An arginine stands out at this site on the target, a nucleotidyltransferase from Halobacteria: it offers a binder its charge, its greasy stem and its backbone. Around it lie further arginines, a pair of aspartates and several hydrophobic patches.

Target sequence: MSTLDERYLDVLRTLSTTLDDDVVEWAVTGSTGLALQGVPLSPDDVDVQTTGDGIYEIAERFAEHVVDPVSFSESAAIRSHFGALELDGVRVELMGGVQKRRADGTWKPPVDVADHRTFADAEGVRVPVLSLRYEAEAYERLGRSERAALLSEHVE

Starting three-helix minibinder: QTEEDKERAAIEEGLDKFANLVFQYFEDDEDDEEADALLQEALAAFAPWFRAQEGRATSKERREFLAAWLDSQ

Structure prediction before any mutation:
């Protein structure tokens, strides 16, 4: 494990022990998820991706820690749920159910979090994370070659 | 120098978070090459806005930026 702050590790362990896989489909994303998988990054917050139902379950279980109540927003092209917690001074941003509107007006199902996650160890606790392979694909498609190369060094 | 490096790192981190959002929005498009171009255009539009916010945006603000950008296309 690289240099994640002990406070960050405590937050991750709290999330993981409270949000059993049988309760909520979720994964840590962004820099924290990458750092848990060995990428040498120093994140400031925790990003959690979940489902449209999962975000409400998370907010309910952490009700005393909610700093941004879950909100649902829909425009012509995109809809999603967002919220945020604060645990031990660490901001945990929640995103659920990002959906694209198709040309025929129907909504695409959101990305299935469980299909793209793996599990990392946070000093004895399993933490679901979006895999390095999935994240690197995003960076490659966006032309962020240096970021993609960094992640590729740690795949497998 | 160190302060400039920290600002640059924060900006890169925010660009990473936006990239993930955009990727998930376009992930299953049948015309991947067109989707790639749109993904890159969205990121290019986001970057100067994000820098004007001094490298700070919540996930809600990033989504709202993407929504507004898509509506303007």
């Amino acid at each position: 494990m690289s240099t994640l702050d002990e406070r960050y590790l405590d937050v991750l362990r709290t999330l993981s022990t409270t949000l059993d896989d049988d309760v909520v489909e979720w994964a840590v994303t962004g820099s924290t998820g990458l750092a848990l998988q060995g990428v040498p990054l120093s994140p400031d917050d925790v990003d959690v991706q979940t489902t449209g139902d999962g975000i409400y379950e998370i907010a309910e279980r952490f009700a005393e820690h909610v700093v941004d109540p879950v909100s649902f927003s829909e425009s012509a092209a995109i809809r999603s749920h967002f919220g945020a917690l604060e645990l031990d001074g660490v901001r945990v941003e929640l995103m659920g159910g990002v959906q694209k509107r198709r040309a025929d007006g129907t909504w695409k199902p959101p990305v299935d979090v469980a299909d793209h996650r793996t599990f990392a160890d946070a000093e004895g606790v399993r933490v679901p994370v979006l895999s390095l392979r999935y994240e690197a694909e995003a960076y490659e498609r966006l032309g962020r070659s240096e970021r993609a190369a960094l992640l590729s060094e740690h795949v497998e | 120098q160190t302060e400039e490096d920290k600002e640059r790192a924060a900006i890169e981190e925010g660009l990473d978070k936006f990239a993930n959002l955009v990727f998930q929005y376009f992930e299953d498009d049948e015309d991947d090459e067109e989707a790639d171009a749109l993904l890159q255009e969205a990121l290019a539009a986001f970057a100067p806005w994000f820098r004007a916010q001094e490298g700070r945006a919540t996930s809600k603000e990033r989504r709202e930026f993407l929504a507004a950008w898509l509506d303007s296309q």

All structures and outcomes here are computed predictions, plausible but never measured. Each design edits the parent sequence, meaning the best binder so far, and is compared with it. Residues are the binder's unless assigned to the target.

## Design 1

Does Phe23Ile + Tyr25Asn + Glu27Asp + Leu70Lys make this a weaker binder? Yes, it is predicted to be far weaker. In the parent sequence, Phe23 on helix 1 lies against target Tyr134, Glu137, Ala138 and Arg141, while Tyr25 and Leu70 cover target Ala77 and Ile78. Removing so much hydrophobic surface probably hurts, but the variant cannot be placed reliably.

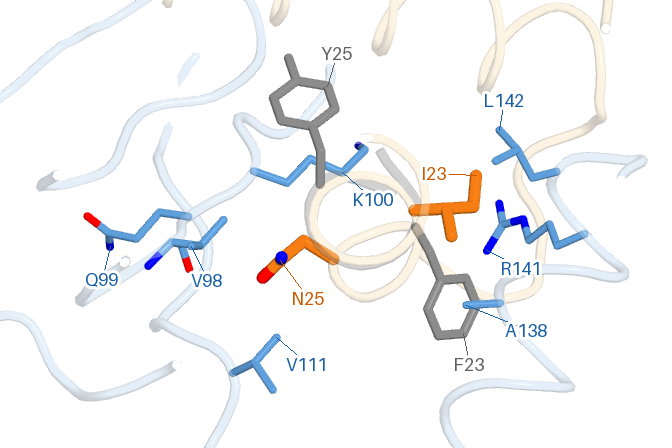
Tyr25Asn + Phe23Ile near target Lys100 and Ala138, with old side chains gray, new ones orange and target residues blue. In every panel, a dashed line is a polar contact in that particular model; a bond that most other predictions lack is treated as absent in the text.

## Design 2

Verdict on Gln40Arg + Thr58Ser + Lys60Arg + Asp71Glu? Neutral in the model, so the parent sequence stays. Gln40 hydrogen-bonds to the backbone of target Arg141, whereas Arg40 reaches that of target Gln37. The binder sits differently, so this says little about the original interface.

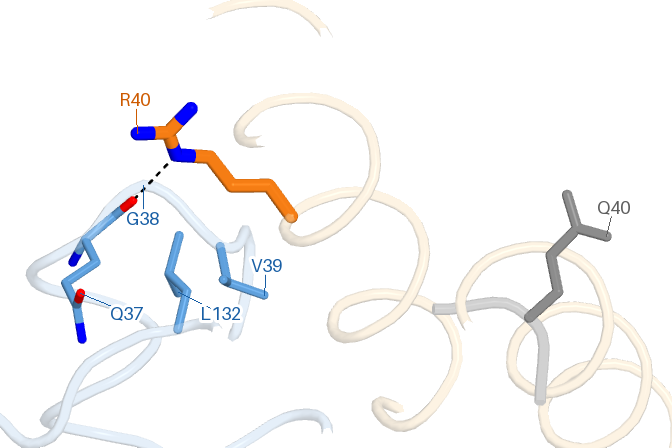
Gln40Arg near target Gln37 and Leu132, with the old binder laid onto the new pose.

## Design 3

Is Gln40Phe + Ser59Met + Arg62Asn a gain-of-affinity combination? No, it reduces predicted affinity. On helix 3, Ser59 nestles against target Phe82 and Glu93, and Arg62 pairs with that glutamate. Methionine may crowd the spot and asparagine lacks the charge, though no dependable pose confirms either explanation.

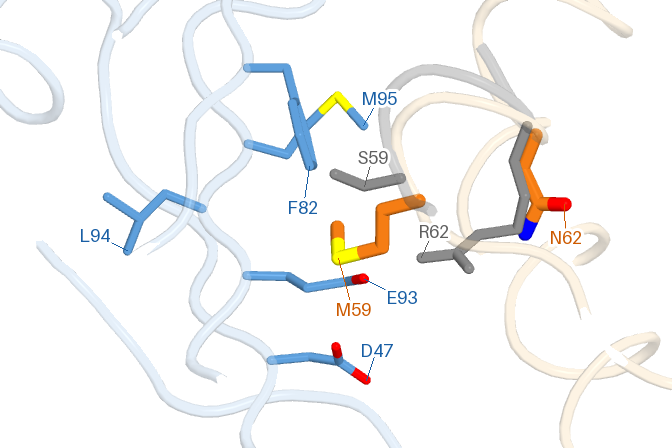
Ser59Met + Arg62Asn near target Phe82 and Glu93.

## Design 4

Before I order Lys17Arg + Phe23Trp + Ala35Gly + Asp71Pro, does it hurt binding? Yes, predicted binding suffers badly. The new placement is uncertain. Larger side chains could disturb Phe23's packing and Lys17's salt bridges to target Asp45 and Asp47, while glycine and proline tend to destabilize helices.

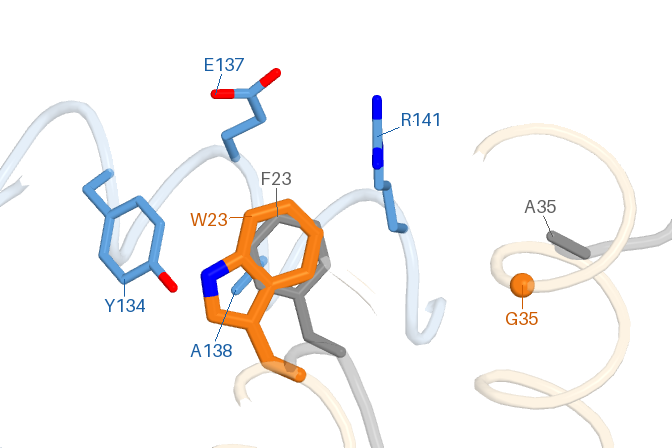
Phe23Trp + Ala35Gly near target Tyr134 and Arg141.

## Design 5

Does Glu12Arg + Asp36Thr + Leu39Lys weaken the binder? No, modelled binding is about unchanged, and the edits are not kept. Salt bridges from Glu12 to target Arg144 and from Asp36 to target Arg141 disappear, suggesting that neither is essential. Lys39 still leans on target Leu142.

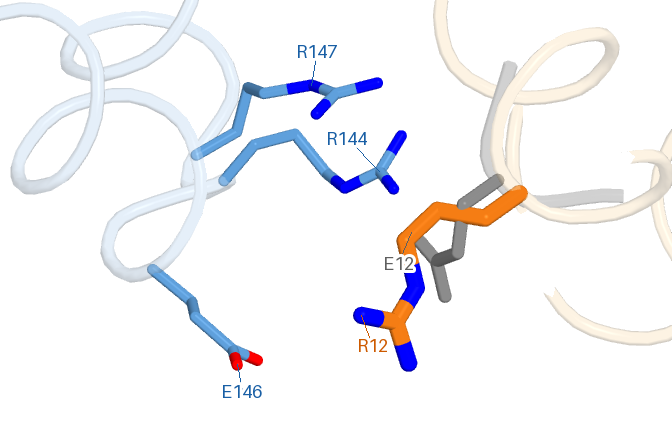
Glu12Arg near target Arg144 and Arg147.

## Design 6

Verdict on Asp32Lys + Arg63Phe? Strongly beneficial by prediction, and both edits enter the parent sequence. Arg63 on helix 3 hydrogen-bonds to target Ser80 and touches target Phe82. Its replacement spreads across the target's Ser73, Ile78, Arg79, Ser80 and Phe82. Position 32 only grazes target Arg141 either way, so a ring settling onto a partly hydrophobic patch is the likelier cause, although neither edit is tested alone.

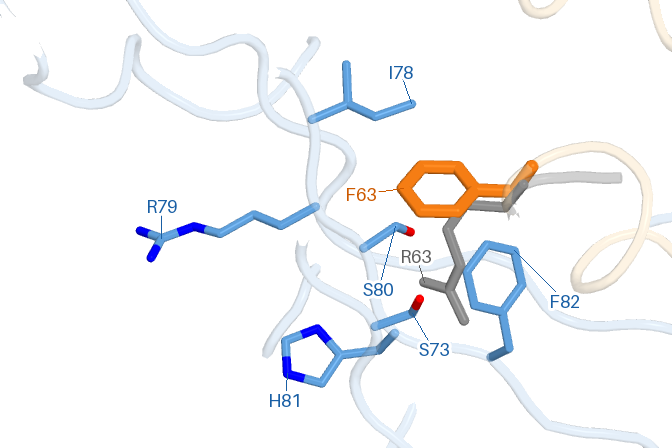
Arg63Phe near target Ile78, Ser80 and Phe82.

## Design 7

Does Leu15Asp + Leu21Arg + Tyr25Trp bring a gain of affinity? No, computed affinity is about the same, and the parent sequence stands. Position 21 trades packing against target Met95 for bonds to target Thr29 and Glu135. Asp15 lets go of target Arg144, and Trp25 shifts onto target Val98. Gains and losses may cancel.

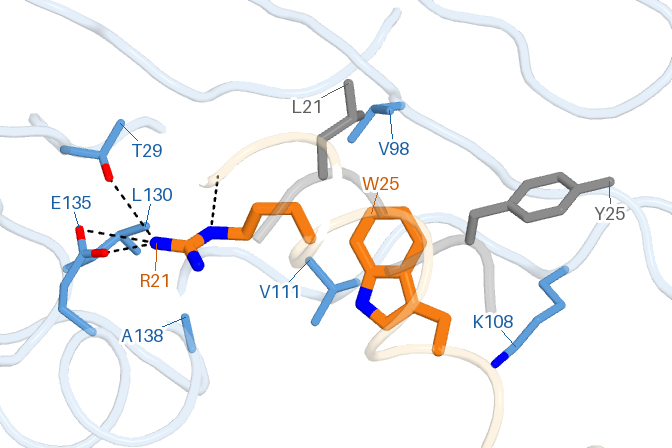
Tyr25Trp + Leu21Arg near target Thr29, Val98 and Glu135, with the old binder laid onto the new pose.

## Design 8

Before Glu12Ser + Gln24Thr + Ala35Tyr + Ala67Lys goes on the order sheet, does it hurt binding? Yes, binding is expected to suffer greatly. Thr24 lacks Gln24's hydrogen bond to target Gln49, perhaps being too short, and Ser12 gives up a salt bridge that seemed dispensable earlier. Lys67 gains a hydrogen bond to target Ser73, but its bulk may unsettle helix 3.

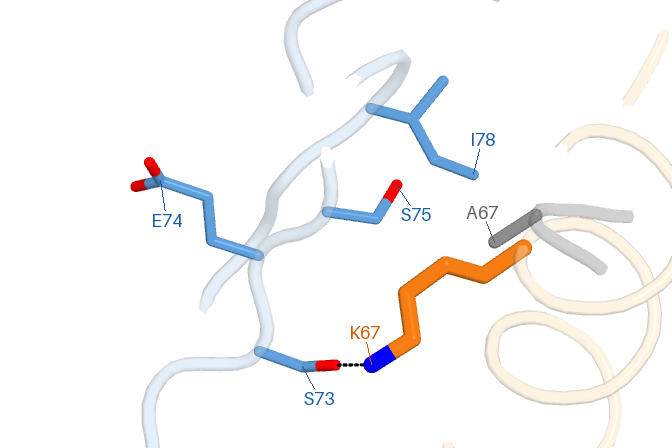
Ala67Lys near target Ser73, Ser75 and Ile78.

## Design 9

Does Lys17Asn + Phe26Glu make a weaker binder? Yes, a much weaker one in the model. Neutral asparagine cannot replace Lys17's salt bridges to target Asp45 and Asp47. Phe26 hardly meets the target but might support the binder's fold. Without a trustworthy pose, both remain suspects.

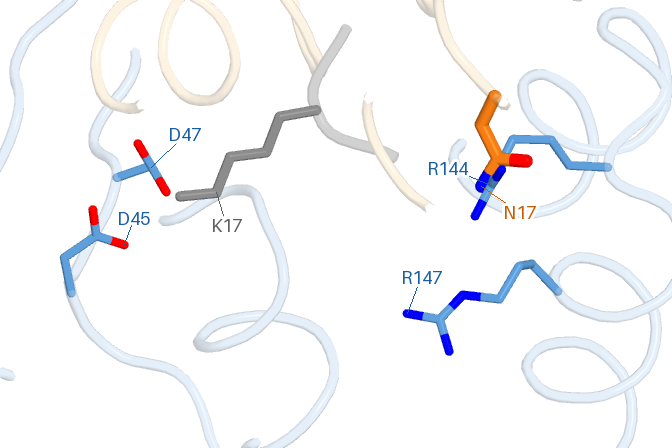
Lys17Asn near target Asp45 and Asp47, with the variant laid onto the earlier pose.

## Design 10

Verdict on Asp36Glu + Leu39Phe? Predicted to be neutral, and not carried forward. On helix 2, Glu36 loses the salt bridge to target Arg141, while Phe39 rests on target Leu142 as leucine does. This stretch appears tolerant.

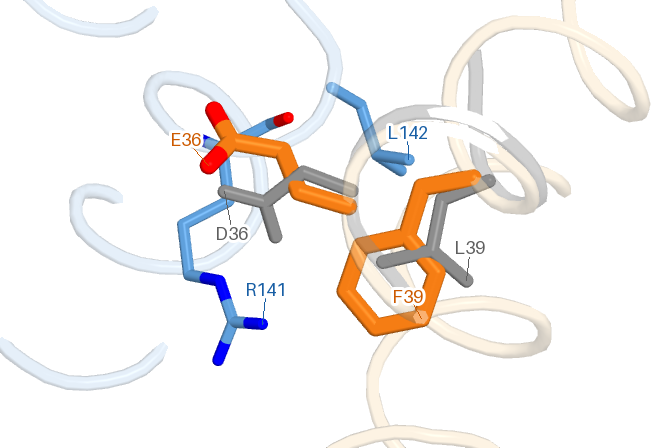
Leu39Phe + Asp36Glu near target Arg141 and Leu142.

## Design 11

Is Asp36Ala + Leu39Lys + Lys60Phe a gain-of-affinity combination? No, modelled affinity falls. Phe60 keeps contact with target Phe82 but cannot make Lys60's hydrogen bond to target Ser71. Similar edits at 36 and 39 are tolerated in design 5, which points tentatively to position 60.

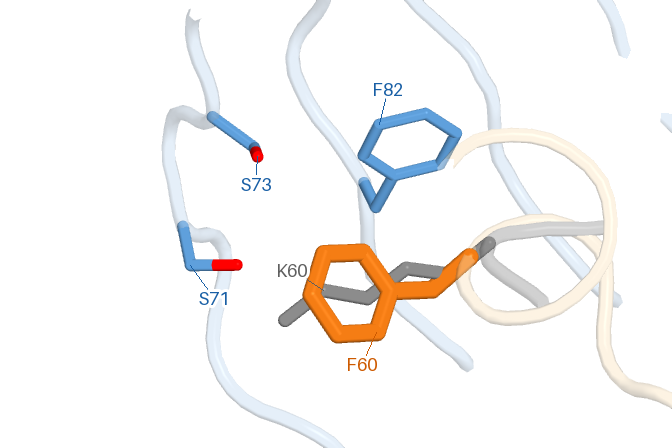
Lys60Phe near target Ser71 and Phe82.

## Design 12

Before I order Lys60Met + Ala67Ile, does it hurt binding? Yes, predicted binding suffers. Methionine resembles lysine's stem without the amine, and the hydrogen bond to target Ser71 is again missing. Ile67 touches target Ser75 as well as Ile78. Either the lost bond or the extra bulk could be responsible.

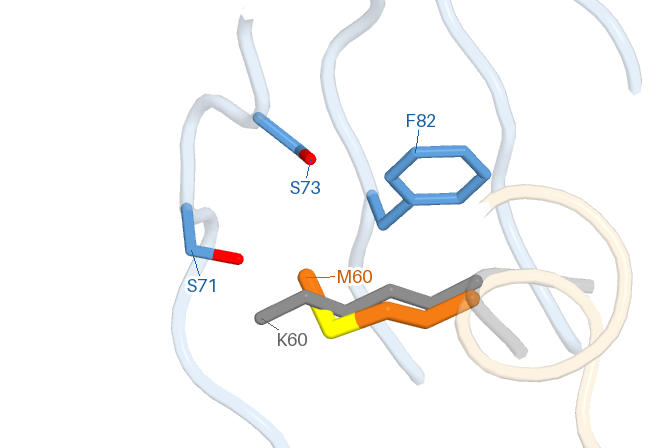
Lys60Met near target Ser71 and Phe82.

## Design 13

Does Asp28Leu + Glu64Asp + Ala67Val weaken the binder? Yes, it is computed to be weaker. In the loop, Leu28 still contacts target Lys108 but forfeits the salt bridge. The shorter Asp64 loses its hydrogen bond to target Ser73, and Val67 moves from target Ile78 to Ser75. Lys60 also releases target Ser71, so lost polar contacts may add up.

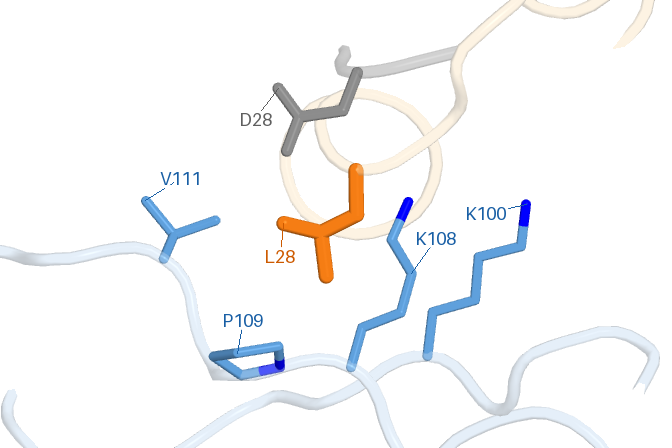
Asp28Leu near target Lys100 and Lys108.

## Design 14

Verdict on Glu12Asp + Asn20Leu + Glu27Tyr? A large predicted benefit, and all three join the parent sequence. Leu20 exchanges a hydrogen bond to target Glu135 for packing against target Tyr134. In the loop, Tyr27 leaves that tyrosine, covers target Val111 and hydrogen-bonds to target His116 and, through its backbone, target Lys108. Asp12 stays paired with target Arg144. Better coverage of hydrophobic surface is a plausible reason, but the credit cannot be divided.

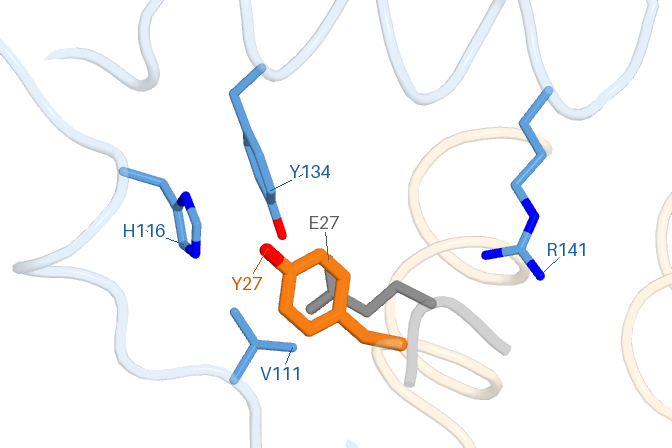
Glu27Tyr near target Val111, His116 and Tyr134.

## Design 15

Is Phe23Tyr + Tyr25Phe + Asp28Asn + Ser59Asn a gain in affinity? No, it lowers expected affinity. Tyr23 adds a hydrogen bond to target Glu137, and Asn59 adds others to target Asp47 and Glu93. However, Phe25 lacks the hydroxyl that bonds to the backbone of target Ala77, and Asn28 leaves target Lys108. The new bonds may not repay these losses and the cost of shedding water.

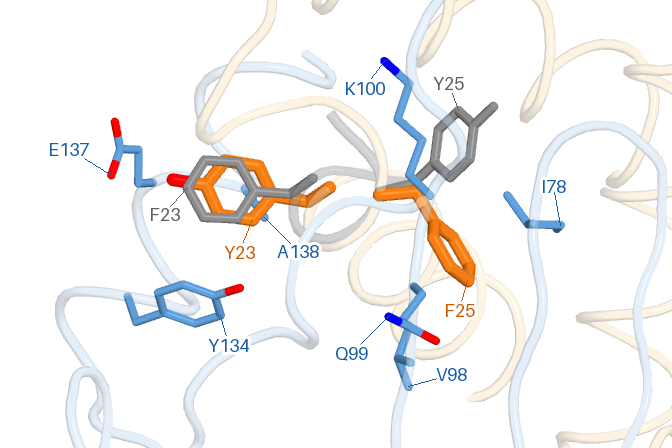
Tyr25Phe + Phe23Tyr near target Ile78, Lys100 and Glu137.

## Design 16

Before I put Leu15Gln + Lys17Ser + Leu39Tyr + Leu43Phe on the order sheet, does it hurt binding? Yes, severely, according to the prediction. Ser17 abandons target Asp45 and Asp47, and Gln15 merely brushes target Arg144, although both new rings find packing partners. As in designs 4 and 9, replacing Lys17 accompanies a steep drop, suggesting that the acidic pair matters.

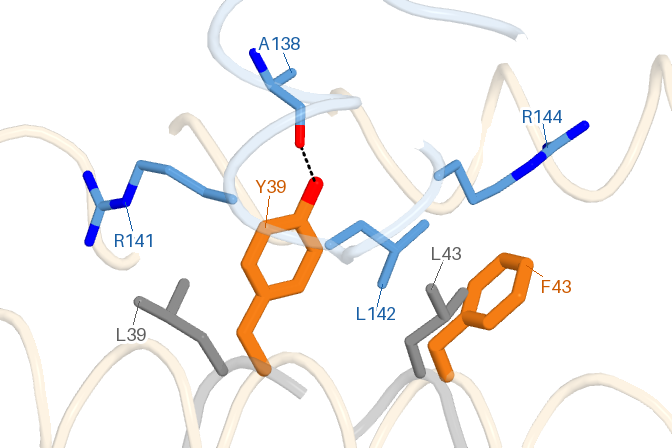
Leu39Tyr + Leu43Phe near target Arg141, Leu142 and Arg144.

## Design 17

Does Ala10Arg + Asp12Glu + Leu39Gly + Ser59Ala make a weaker binder? No, it is predicted to make a stronger one, which becomes the parent sequence. Ala59 keeps the backbone hydrogen bond to target Glu93 and fits against that residue and target Phe82, a spot that may suit a methyl group. Glu12 adds a backbone hydrogen bond to target Arg144. Arg10 only skims target Asp44 and Gly39 loses packing, so the contacts explain the gain only partly.

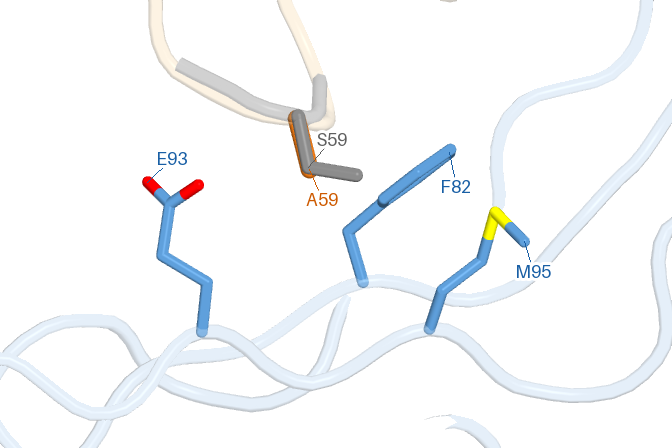
Ser59Ala near target Phe82 and Glu93.

## Design 18

Verdict on Tyr27Gln + Asp29Trp? Neutral as modelled, so neither is kept. Gln27 swaps the tyrosine's contacts for a hydrogen bond to target Tyr134, and Trp29 loses salt bridges to target Lys100 and Lys108. New backbone hydrogen bonds from Gln24 and Tyr25 to target Lys100 may compensate.

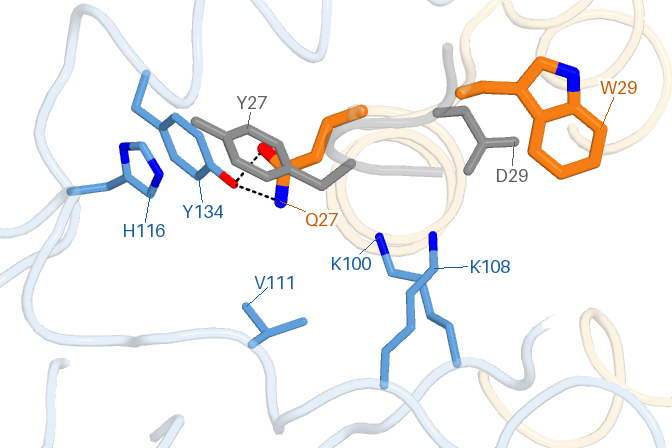
Tyr27Gln + Asp29Trp near target Lys100, Lys108 and Tyr134.

## What the target wants

Design 17 is the best overall, predicted to bind far better than the start and with a confidently modelled interface. It carries Ala10Arg + Asn20Leu + Glu27Tyr + Asp32Lys + Leu39Gly + Ser59Ala + Arg63Phe, with position 12 back at glutamate.

Final sequence: QTEEDKERARIEEGLDKFALLVFQYFYDDEDKEEADALGQEALAAFAPWFRAQEGRATAKERFEFLAAWLDSQ

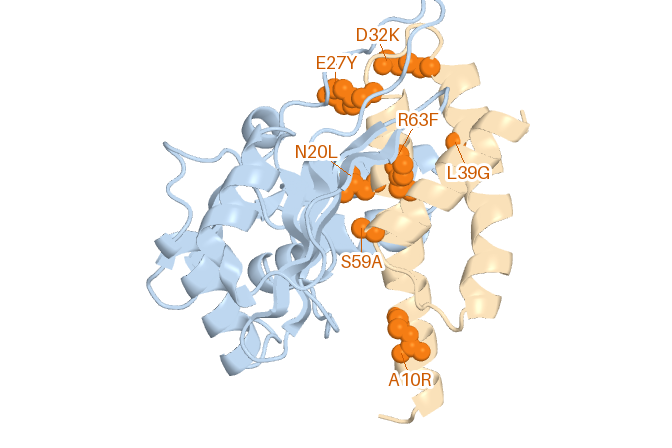
The final complex, with the target pale blue, the binder pale orange and side chains that differ from the start as orange spheres.

Because edits always come in groups, each preference is an inference. On helix 1, the predictions favor lysine at 17 for target Asp45 and Asp47, leucine at 20 and phenylalanine at 23 around target Tyr134, and glutamine at 24 for target Gln49. In the loop, tyrosine at 27 suits target Val111 and His116, though glutamine appears tolerated.

On helix 3, they favor phenylalanine at 63 against target Ile78 and Phe82, small side chains at 59 and 67, and lysine at 60 to reach target Ser71. Positions 12, 36 and 39 look more forgiving. The predictions argue against replacing Lys17 or Phe23, enlarging 59 or 67, and making 60 purely hydrophobic.